Engineer: How does a small helical binder grip a site made mostly of loops, where charged side chains and exposed backbone lie among a few hydrophobic groups? The target is bacterial dTDP-4-dehydrorhamnose 3,5-epimerase.

Target sequence: MDKLDNNEQIEGVIIQPLRQIENERGTVLHMLRKDSPLFMGFGEIYFSEVKFDVVKAWKRHKKMTQHFAVPYGKILLVIYDSREGSKTFGEINEYLLGRPDNYNLFRIPPQVYYGFKGLNDTVSLIANCADIPHSPDETEKIDINNNIIPYQWNCKV

Starting minibinder: MSLAEDLALFERLVAEGRTPEEIAAEFMARHGDGADAVFRARLIAIPYQTPEGRRYHAILRKAYRIAYDDRMRREATGERRPPR

Predicted structure:
Amino acid sequence: MDKLDNNEQIEGVIIQPLRQIENERGTVLHMLRKDSPLFMGFGEIYFSEVKFDVVKAWKRHKKMTQHFAVPYGKILLVIYDSREGSKTFGEINEYLLGRPDNYNLFRIPPQVYYGFKGLNDTVSLIANCADIPHSPDETEKIDINNNIIPYQWNCKV
Amino acid sequence: MSLAEDLALFERLVAEGRTPEEIAAEFMARHGDGADAVFRARLIAIPYQTPEGRRYHAILRKAYRIAYDDRMRREATGERRPPR
């Protein structure tokens, strides 16, 4: 169970279970194929590390669609629908991502705010496949202590 | 109408068991075309991460959507809803 809340799923967020092909030498972890119905085009791929209990939030991209997977560790991913015309405007979704139980691909649409908190006792590794390259003009950031998003990161869960 | 008065009205209507549709109608009558903006401002003002806050947010979100859709429909037809 990767969704931690009972809210309606935010419009355009797509969740797909990912294959984990295990044998005695290790595990092959699938993520994103060009022939996937979730593929939007290739812009860039990169990895983010997050330490235990550290929050990296909040970001919003103007046009970028992102695909997240967490091949090592665990994170709490939080998404807030800031899109006024969306049928899910104002929704907050909370997801647990990580192996082995919550290894899923998350497609995150543009124009929503997202952030994550590291839950693994060392580091967690987030793979991100975006459909366009990162650019400073593409990314909007707001502080975790803001007057836009009603979510508090260090509130007892 | 002040922020405090709008919040008190919202809380009263919720306590009375009013539906999001009824709450949206009341705020649209009071605020006209401004009703959805009022509901949007309240999402920020009510802490989310309590059981009561989650309940209030669910109701606010539905009321917001009703008021927003009403305003968009009226803007497409040129009609206006003035505040009370």
């Amino acid at each position: 169970m990767d969704k931690l809340d009972n809210n309606e799923q935010i419009e355009g967020v797509i969740i797909q279970p990912l294959r984990q092909i295990e044998n005695e030498r290790g595990t092959v972890l699938h993520m994103l194929r060009k022939d996937s119905p979730l593929f939007m085009g290739f812009g860039e791929i990169y990895f983010s590390e997050v330490k235990f209990d550290v929050v990296k939030a909040w970001k919003r991209h103007k046009k970028m669609t992102q695909h997240f997977a967490v091949p090592y560790g665990k994170i709490l991913l939080v998404i807030y629908d800031s899109r006024e015309g969306s049928k899910t405007f104002g929704e907050i979704n909370e997801y647990l991502l990580g192996r082995p139980d919550n290894y899923n691909l998350f497609r995150i649409p543009p124009q929503v705010y997202y952030g994550f908190k590291g839950l693994n006792d060392t580091v967690s590794l987030i793979a991100n496949c975006a459909d366009i390259p990162h650019s400073p003009d593409e990314t909007e950031k707001i502080d975790i202590n803001n007057n836009i998003i009603p979510y508090q990161w260090n509130c007892k869960v | 109408m002040s922020l405090a008065e709008d919040l008190a009205l919202f809380e009263r209507l919720v306590a009375e068991g009013r539906t999001p549709e009824e709450i949206a109608a009341e705020f649209m009558a009071r605020h006209g075309d401004g009703a959805d903006a009022v509901f949007r401002a309240r999402l920020i003002a009510i802490p989310y991460q309590t059981p009561e806050g989650r309940r209030y947010h669910a109701i606010l979100r539905k009321a917001y959507r009703i008021a927003y859709d009403d305003r968009m429909r009226r803007e497409a037809t040129g009609e206006r809803r003035p505040p009370r």

Analyst: It has to match both shape and polarity. Every structure here is computed rather than measured, as is every verdict on whether a mutation helps, harms or preserves binding. Each design is compared with the baseline, the best one so far.

Engineer: The binder's loop residue Tyr48 hydrogen-bonds to target Asn7 and lies against Ile92, Pro150 and Tyr151. What does histidine in its place do?

Analyst: It ranks worse. Histidine touches only target Glu91 and Ile92, so the smaller ring probably cannot span the patch that tyrosine covers.

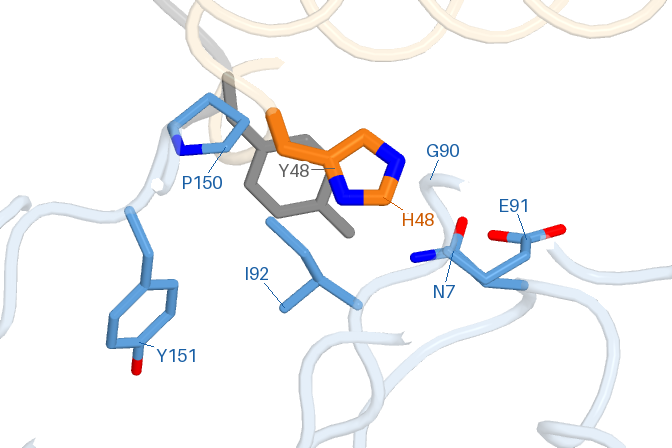
Histidine (orange) in place of Tyr48 (gray), with target residues in blue, including Asn7, Ile92 and Pro150. Each close-up shows one of several predicted models, with close polar atoms joined by dashes; some don't hold up in repeat predictions, and the text doesn't count them.

Engineer: And lysine in place of Arg61, on helix 4? The arginine touches target Gly90 and forms a salt bridge with Glu91.

Analyst: The design ranks about the same, and the baseline stays. Lysine keeps both contacts, suggesting that either long cation serves.

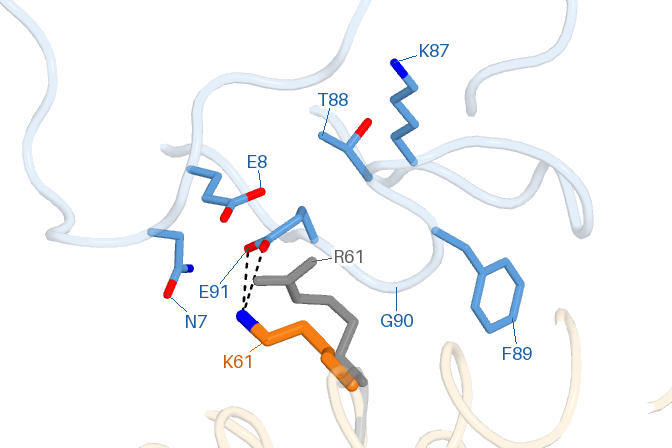
Lysine in place of Arg61, near target Gly90 and Glu91.

Engineer: Arg40, on helix 3, pairs with target Glu84 and rests on Phe89. What about asparagine in its place?

Analyst: It is predicted to bind far worse. No reliable pose emerges, but a short, neutral amide would plausibly lack the reach and charge for that pairing.

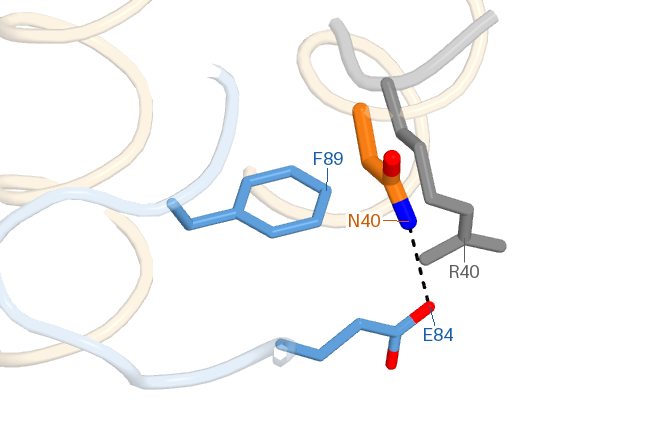
Asparagine in place of Arg40, with target Glu84 and Phe89.

Engineer: How about isoleucine in place of Tyr68, which lies over target Glu84 and Gly85 from helix 4?

Analyst: That ranks far worse, and the binder's placement is uncertain. A flat ring may suit this glycine-containing loop better than a branched side chain.

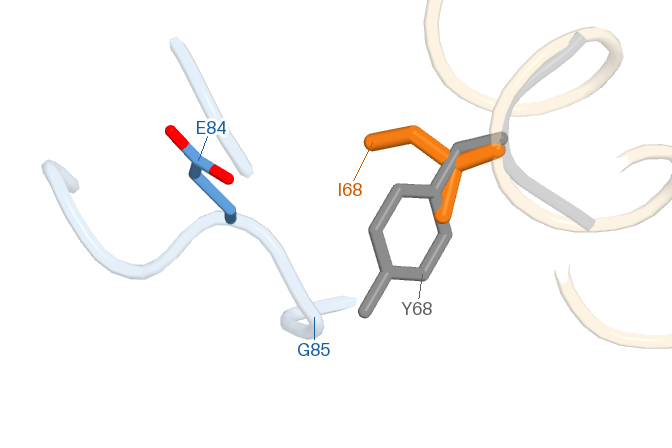
Isoleucine in place of Tyr68, overlaid on the earlier pose beside target Glu84 and Gly85.

Engineer: What about tyrosine in place of Arg40, the partner of target Glu84 and Phe89?

Analyst: It underperforms in silico. Tyrosine hydrogen-bonds to the backbone of target Ile148, which apparently does not repay the lost salt bridge and Phe89 contact.

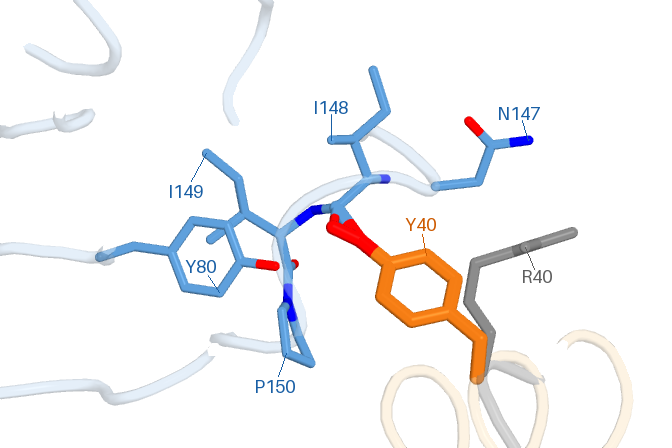
Tyrosine in place of Arg40, with the old binder overlaid on the new pose near target Tyr80 and Ile148.

Engineer: And glutamine in place of Tyr68, over target Glu84 and Gly85?

Analyst: This is expected to be a weaker binder. There is no dependable pose to inspect, though a flexible amide may be a poor substitute for the ring's broad face.

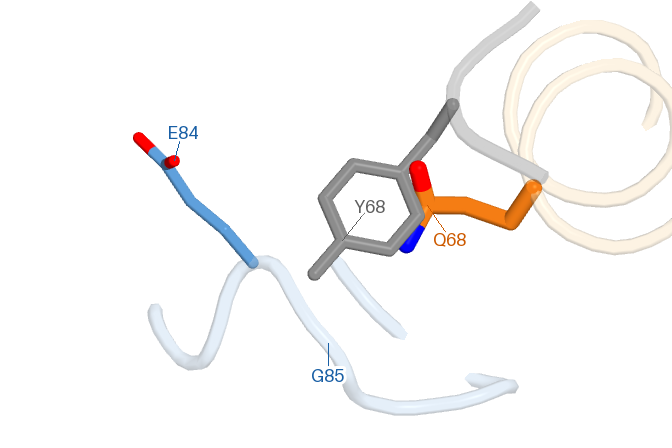
Glutamine in place of Tyr68, with target Glu84 and Gly85.

Engineer: His57, on helix 4, leans on target Pro150. How does isoleucine fare in its place?

Analyst: It ranks far worse. Without a trustworthy pose, contacts cannot explain why, but hydrophobicity alone seems insufficient beside this proline.

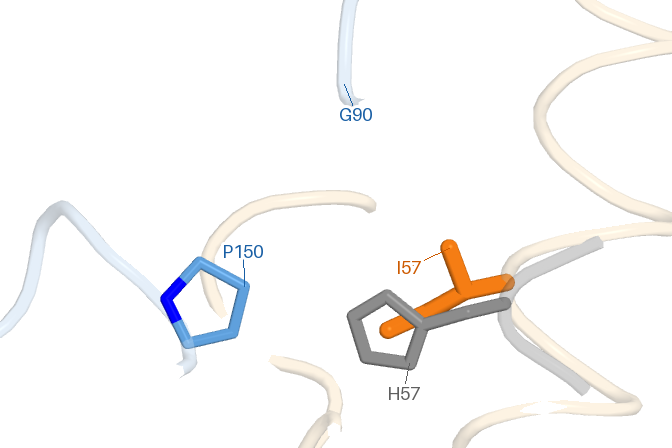
Isoleucine in place of His57, with target Gly90 and Pro150.

Engineer: Tyr64, on the same helix, hydrogen-bonds to the backbone of target Glu84 and meets Phe89. What about glutamate in its place?

Analyst: It is predicted to bind worse. Glutamate finds no lasting contact, the pose shifts, and binder Arg40 loses its salt bridge. Repulsion from target Glu84 may add to the cost of losing the ring.

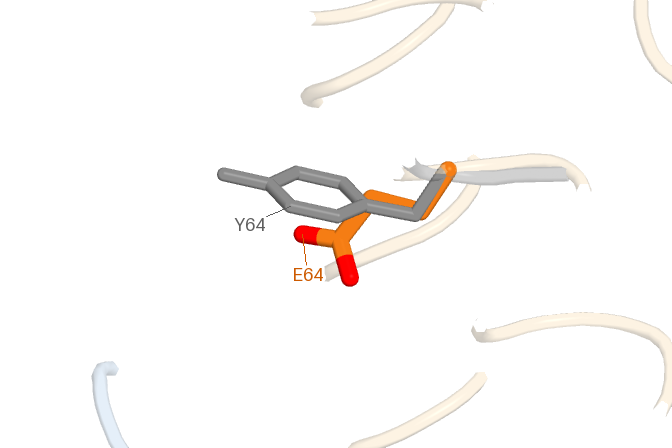
Glutamate in place of Tyr64, with the old binder overlaid on the new pose.

Engineer: And glutamate in place of Tyr68, the ring against target Glu84 and Gly85?

Analyst: That underperforms heavily in silico, with no convincing pose. It falls further than glutamine does, perhaps because it also brings a negative charge near target Glu84.

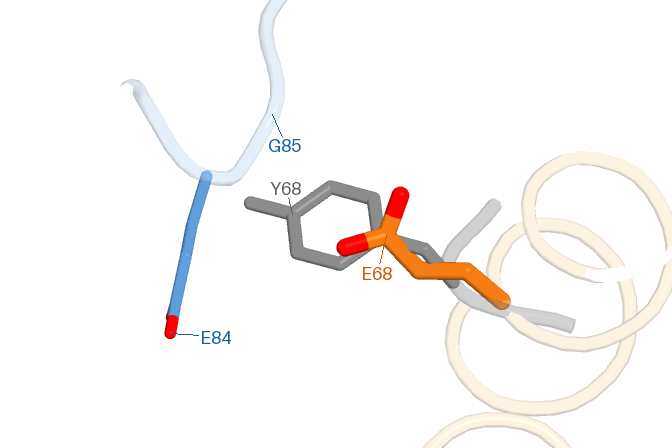
Glutamate in place of Tyr68, with target Glu84 and Gly85.

Engineer: What does arginine in place of Glu11 do? That helix 1 residue has no consistent target contact.

Analyst: The ranking is essentially unchanged, so the mutation is not kept. Arginine also stays clear of the target, which probably explains why the charge reversal is tolerated.

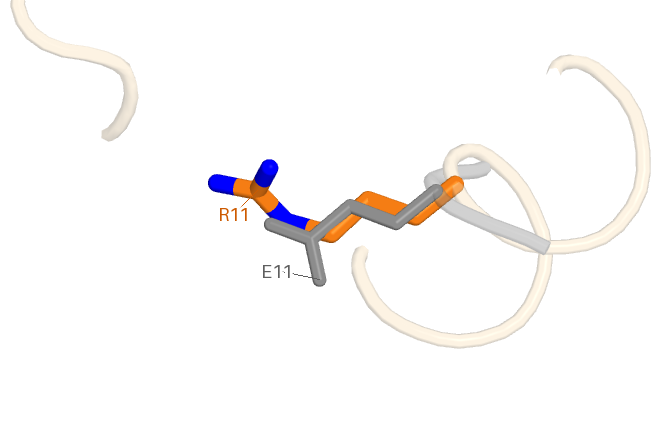
Arginine in place of Glu11, with no target residue close enough to show.

Engineer: What about arginine in place of Tyr64, which engages the target's Glu84 backbone and Phe89?

Analyst: It ranks about level, and the starting design remains the baseline. Arginine reproduces both contacts. Given the glutamate result, this position seems to need a long side chain that can pack and donate a hydrogen bond.

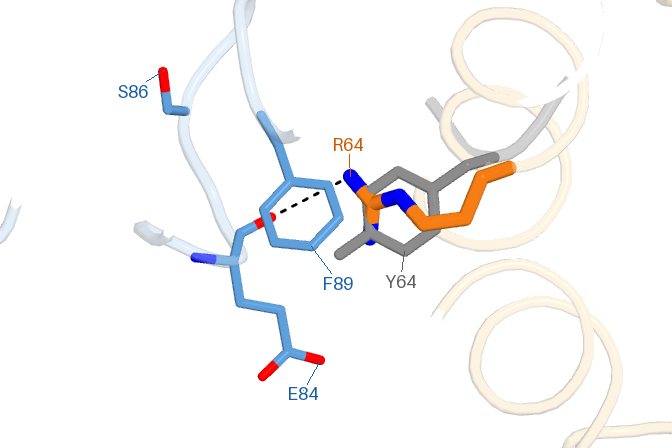
Arginine in place of Tyr64, near target Glu84, Ser86 and Phe89.

Engineer: Ile44, on helix 3, contacts target Asn147 and Ile148. What happens with alanine in its place?

Analyst: It is predicted to bind far better and becomes the baseline. Alanine touches only Ile148, while binder His57 and Arg61 gain hydrogen bonds to the backbone of target Gly90 and Lys87, respectively. Less bulk may let helix 4 settle more favorably, although His57 leaves target Pro150.

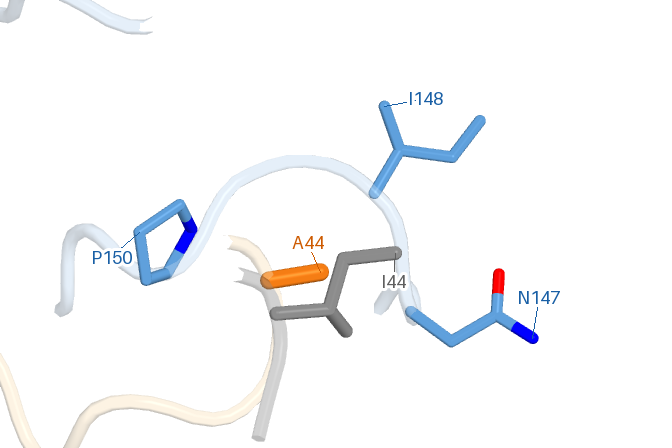
Alanine in place of Ile44, near target Asn147, Ile148 and Pro150.

Engineer: Its neighbor Leu43 rests against target Phe89. What about phenylalanine in place of that leucine?

Analyst: It ranks worse than the Ala44 baseline. The ring reaches target Gly90 as well as Phe89, but a salt bridge between binder Arg54 and target Glu94 disappears. The added bulk may disturb the fit elsewhere.

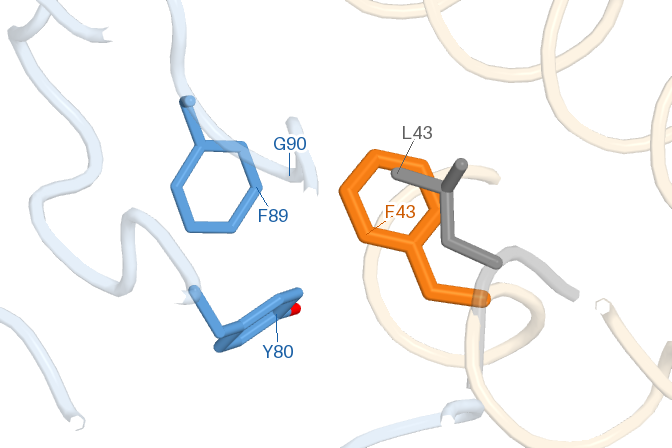
Phenylalanine in place of Leu43, near target Tyr80, Phe89 and Gly90.

Engineer: In the binder's loop, Gln49 touches target Gln152 and Cys155 and hydrogen-bonds to the Gln152 backbone. How does asparagine do in its place?

Analyst: It outperforms the baseline in silico and is carried forward with Ala44. Asparagine keeps the hydrogen bond and sits against target Tyr151 and Gln152. The shorter amide may make that bond with less flexibility to give up.

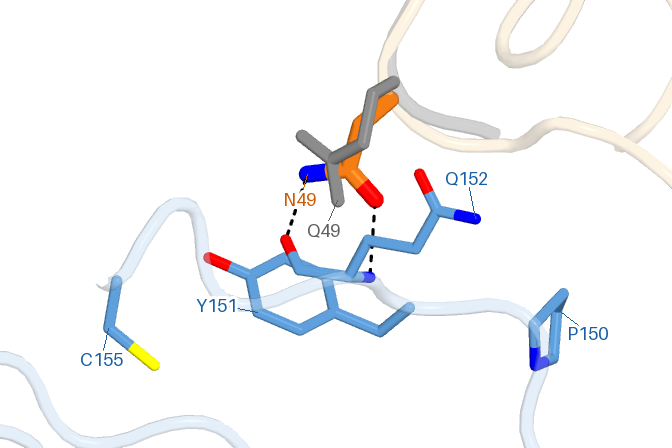
Asparagine in place of Gln49, near target Tyr151, Gln152 and Cys155.

Engineer: What about histidine in place of Arg40, which still pairs with target Glu84 and touches Phe89?

Analyst: The design is expected to be a weaker binder. Histidine retains both partners, but a hydrogen bond replaces the salt bridge. Together with asparagine and tyrosine, it points to a need for positive charge and reach.

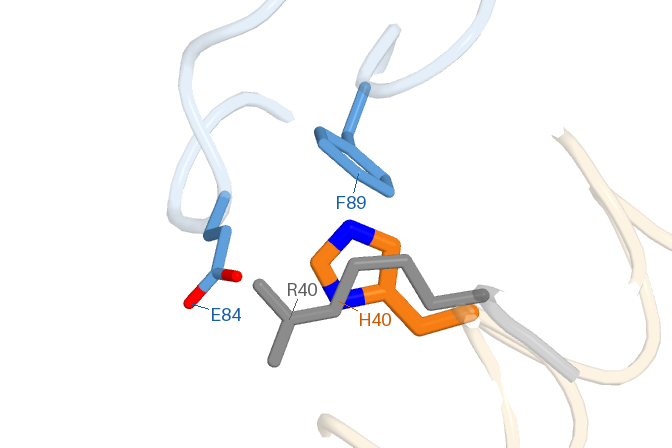
Histidine in place of Arg40, with target Glu84 and Phe89.

Engineer: And glutamine in place of Arg54, the helix 4 residue paired with target Glu94?

Analyst: It ranks worse. Glutamine holds no stable contact with the target, so lost charge attraction is a likely cause, despite new backbone hydrogen bonds from binder Tyr48.

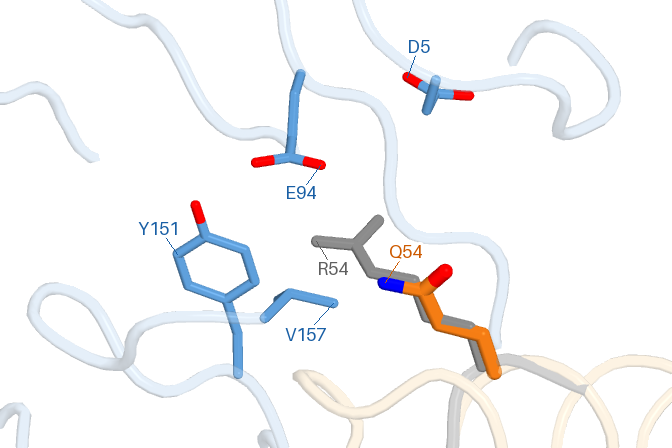
Glutamine in place of Arg54, with target Asp5, Glu94 and Tyr151.

Engineer: Pro20, on helix 2, has no persistent target contact. What does glutamate in its place do?

Analyst: It is predicted to bind better and joins the baseline. Glutamate has no persistent contact either, so there is no direct explanation. Elsewhere, binder Tyr48 and Tyr64 gain hydrogen bonds to the backbone of target Pro150 and Ser86, respectively. Binder His57 trades target Gly90 for Pro150, and binder Arg54 loses its salt bridge. A subtle change in the helical bundle is one possible cause.

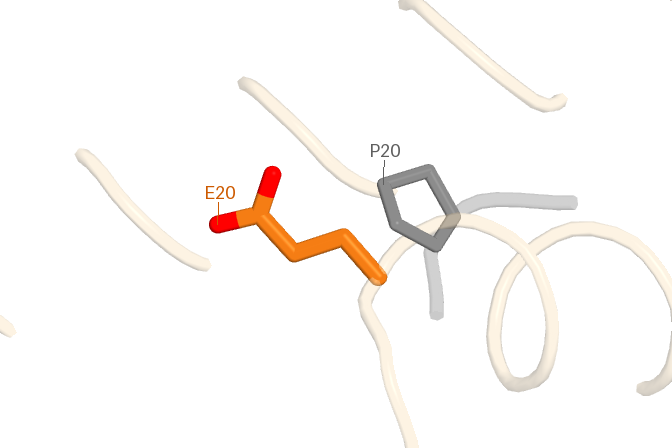
Glutamate in place of Pro20, with the old binder overlaid on the new pose.

Engineer: Which design is best overall?

Analyst: The one with alanine in place of Ile44, asparagine in place of Gln49 and glutamate in place of Pro20. It ranks far better than the start, and its interface is predicted with confidence.

Final sequence: MSLAEDLALFERLVAEGRTEEEIAAEFMARHGDGADAVFRARLAAIPYNTPEGRRYHAILRKAYRIAYDDRMRREATGERRPPR

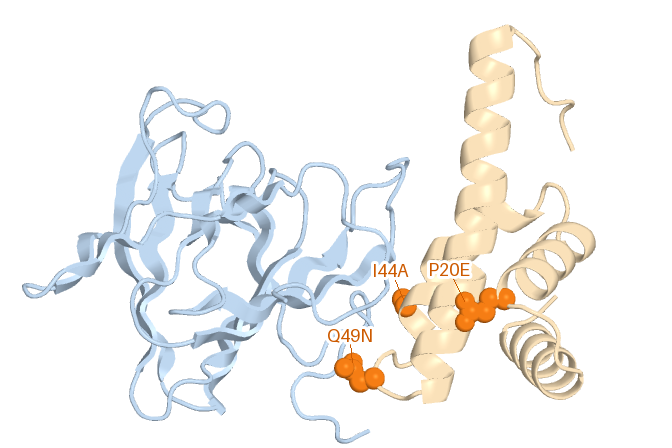
The final complex, with the target pale blue, the binder pale orange, and binder Glu20, Ala44 and Asn49 as orange spheres.

Engineer: So what does this target want from a binder?

Analyst: On helix 3, the predictions favor arginine at 40 for target Glu84, leucine at 43 against Phe89, and a small residue at 44 beside Ile148. In the binder's loop, they favor tyrosine at 48 across target Ile92, Pro150 and Tyr151, and a short amide at 49 for the Gln152 backbone.

On helix 4, they favor histidine at 57, a long cation at 61 for target Glu91, tyrosine or arginine at 64, and tyrosine at 68. Arginine is preferred to glutamine at 54, though its salt bridge is absent from the final model. Away from the interface, glutamate is preferred to proline at 20.

They argue against acids at 64 or 68, extra bulk at 43 or 44, removing the charge at 40, and giving up the rings at 57 or 68.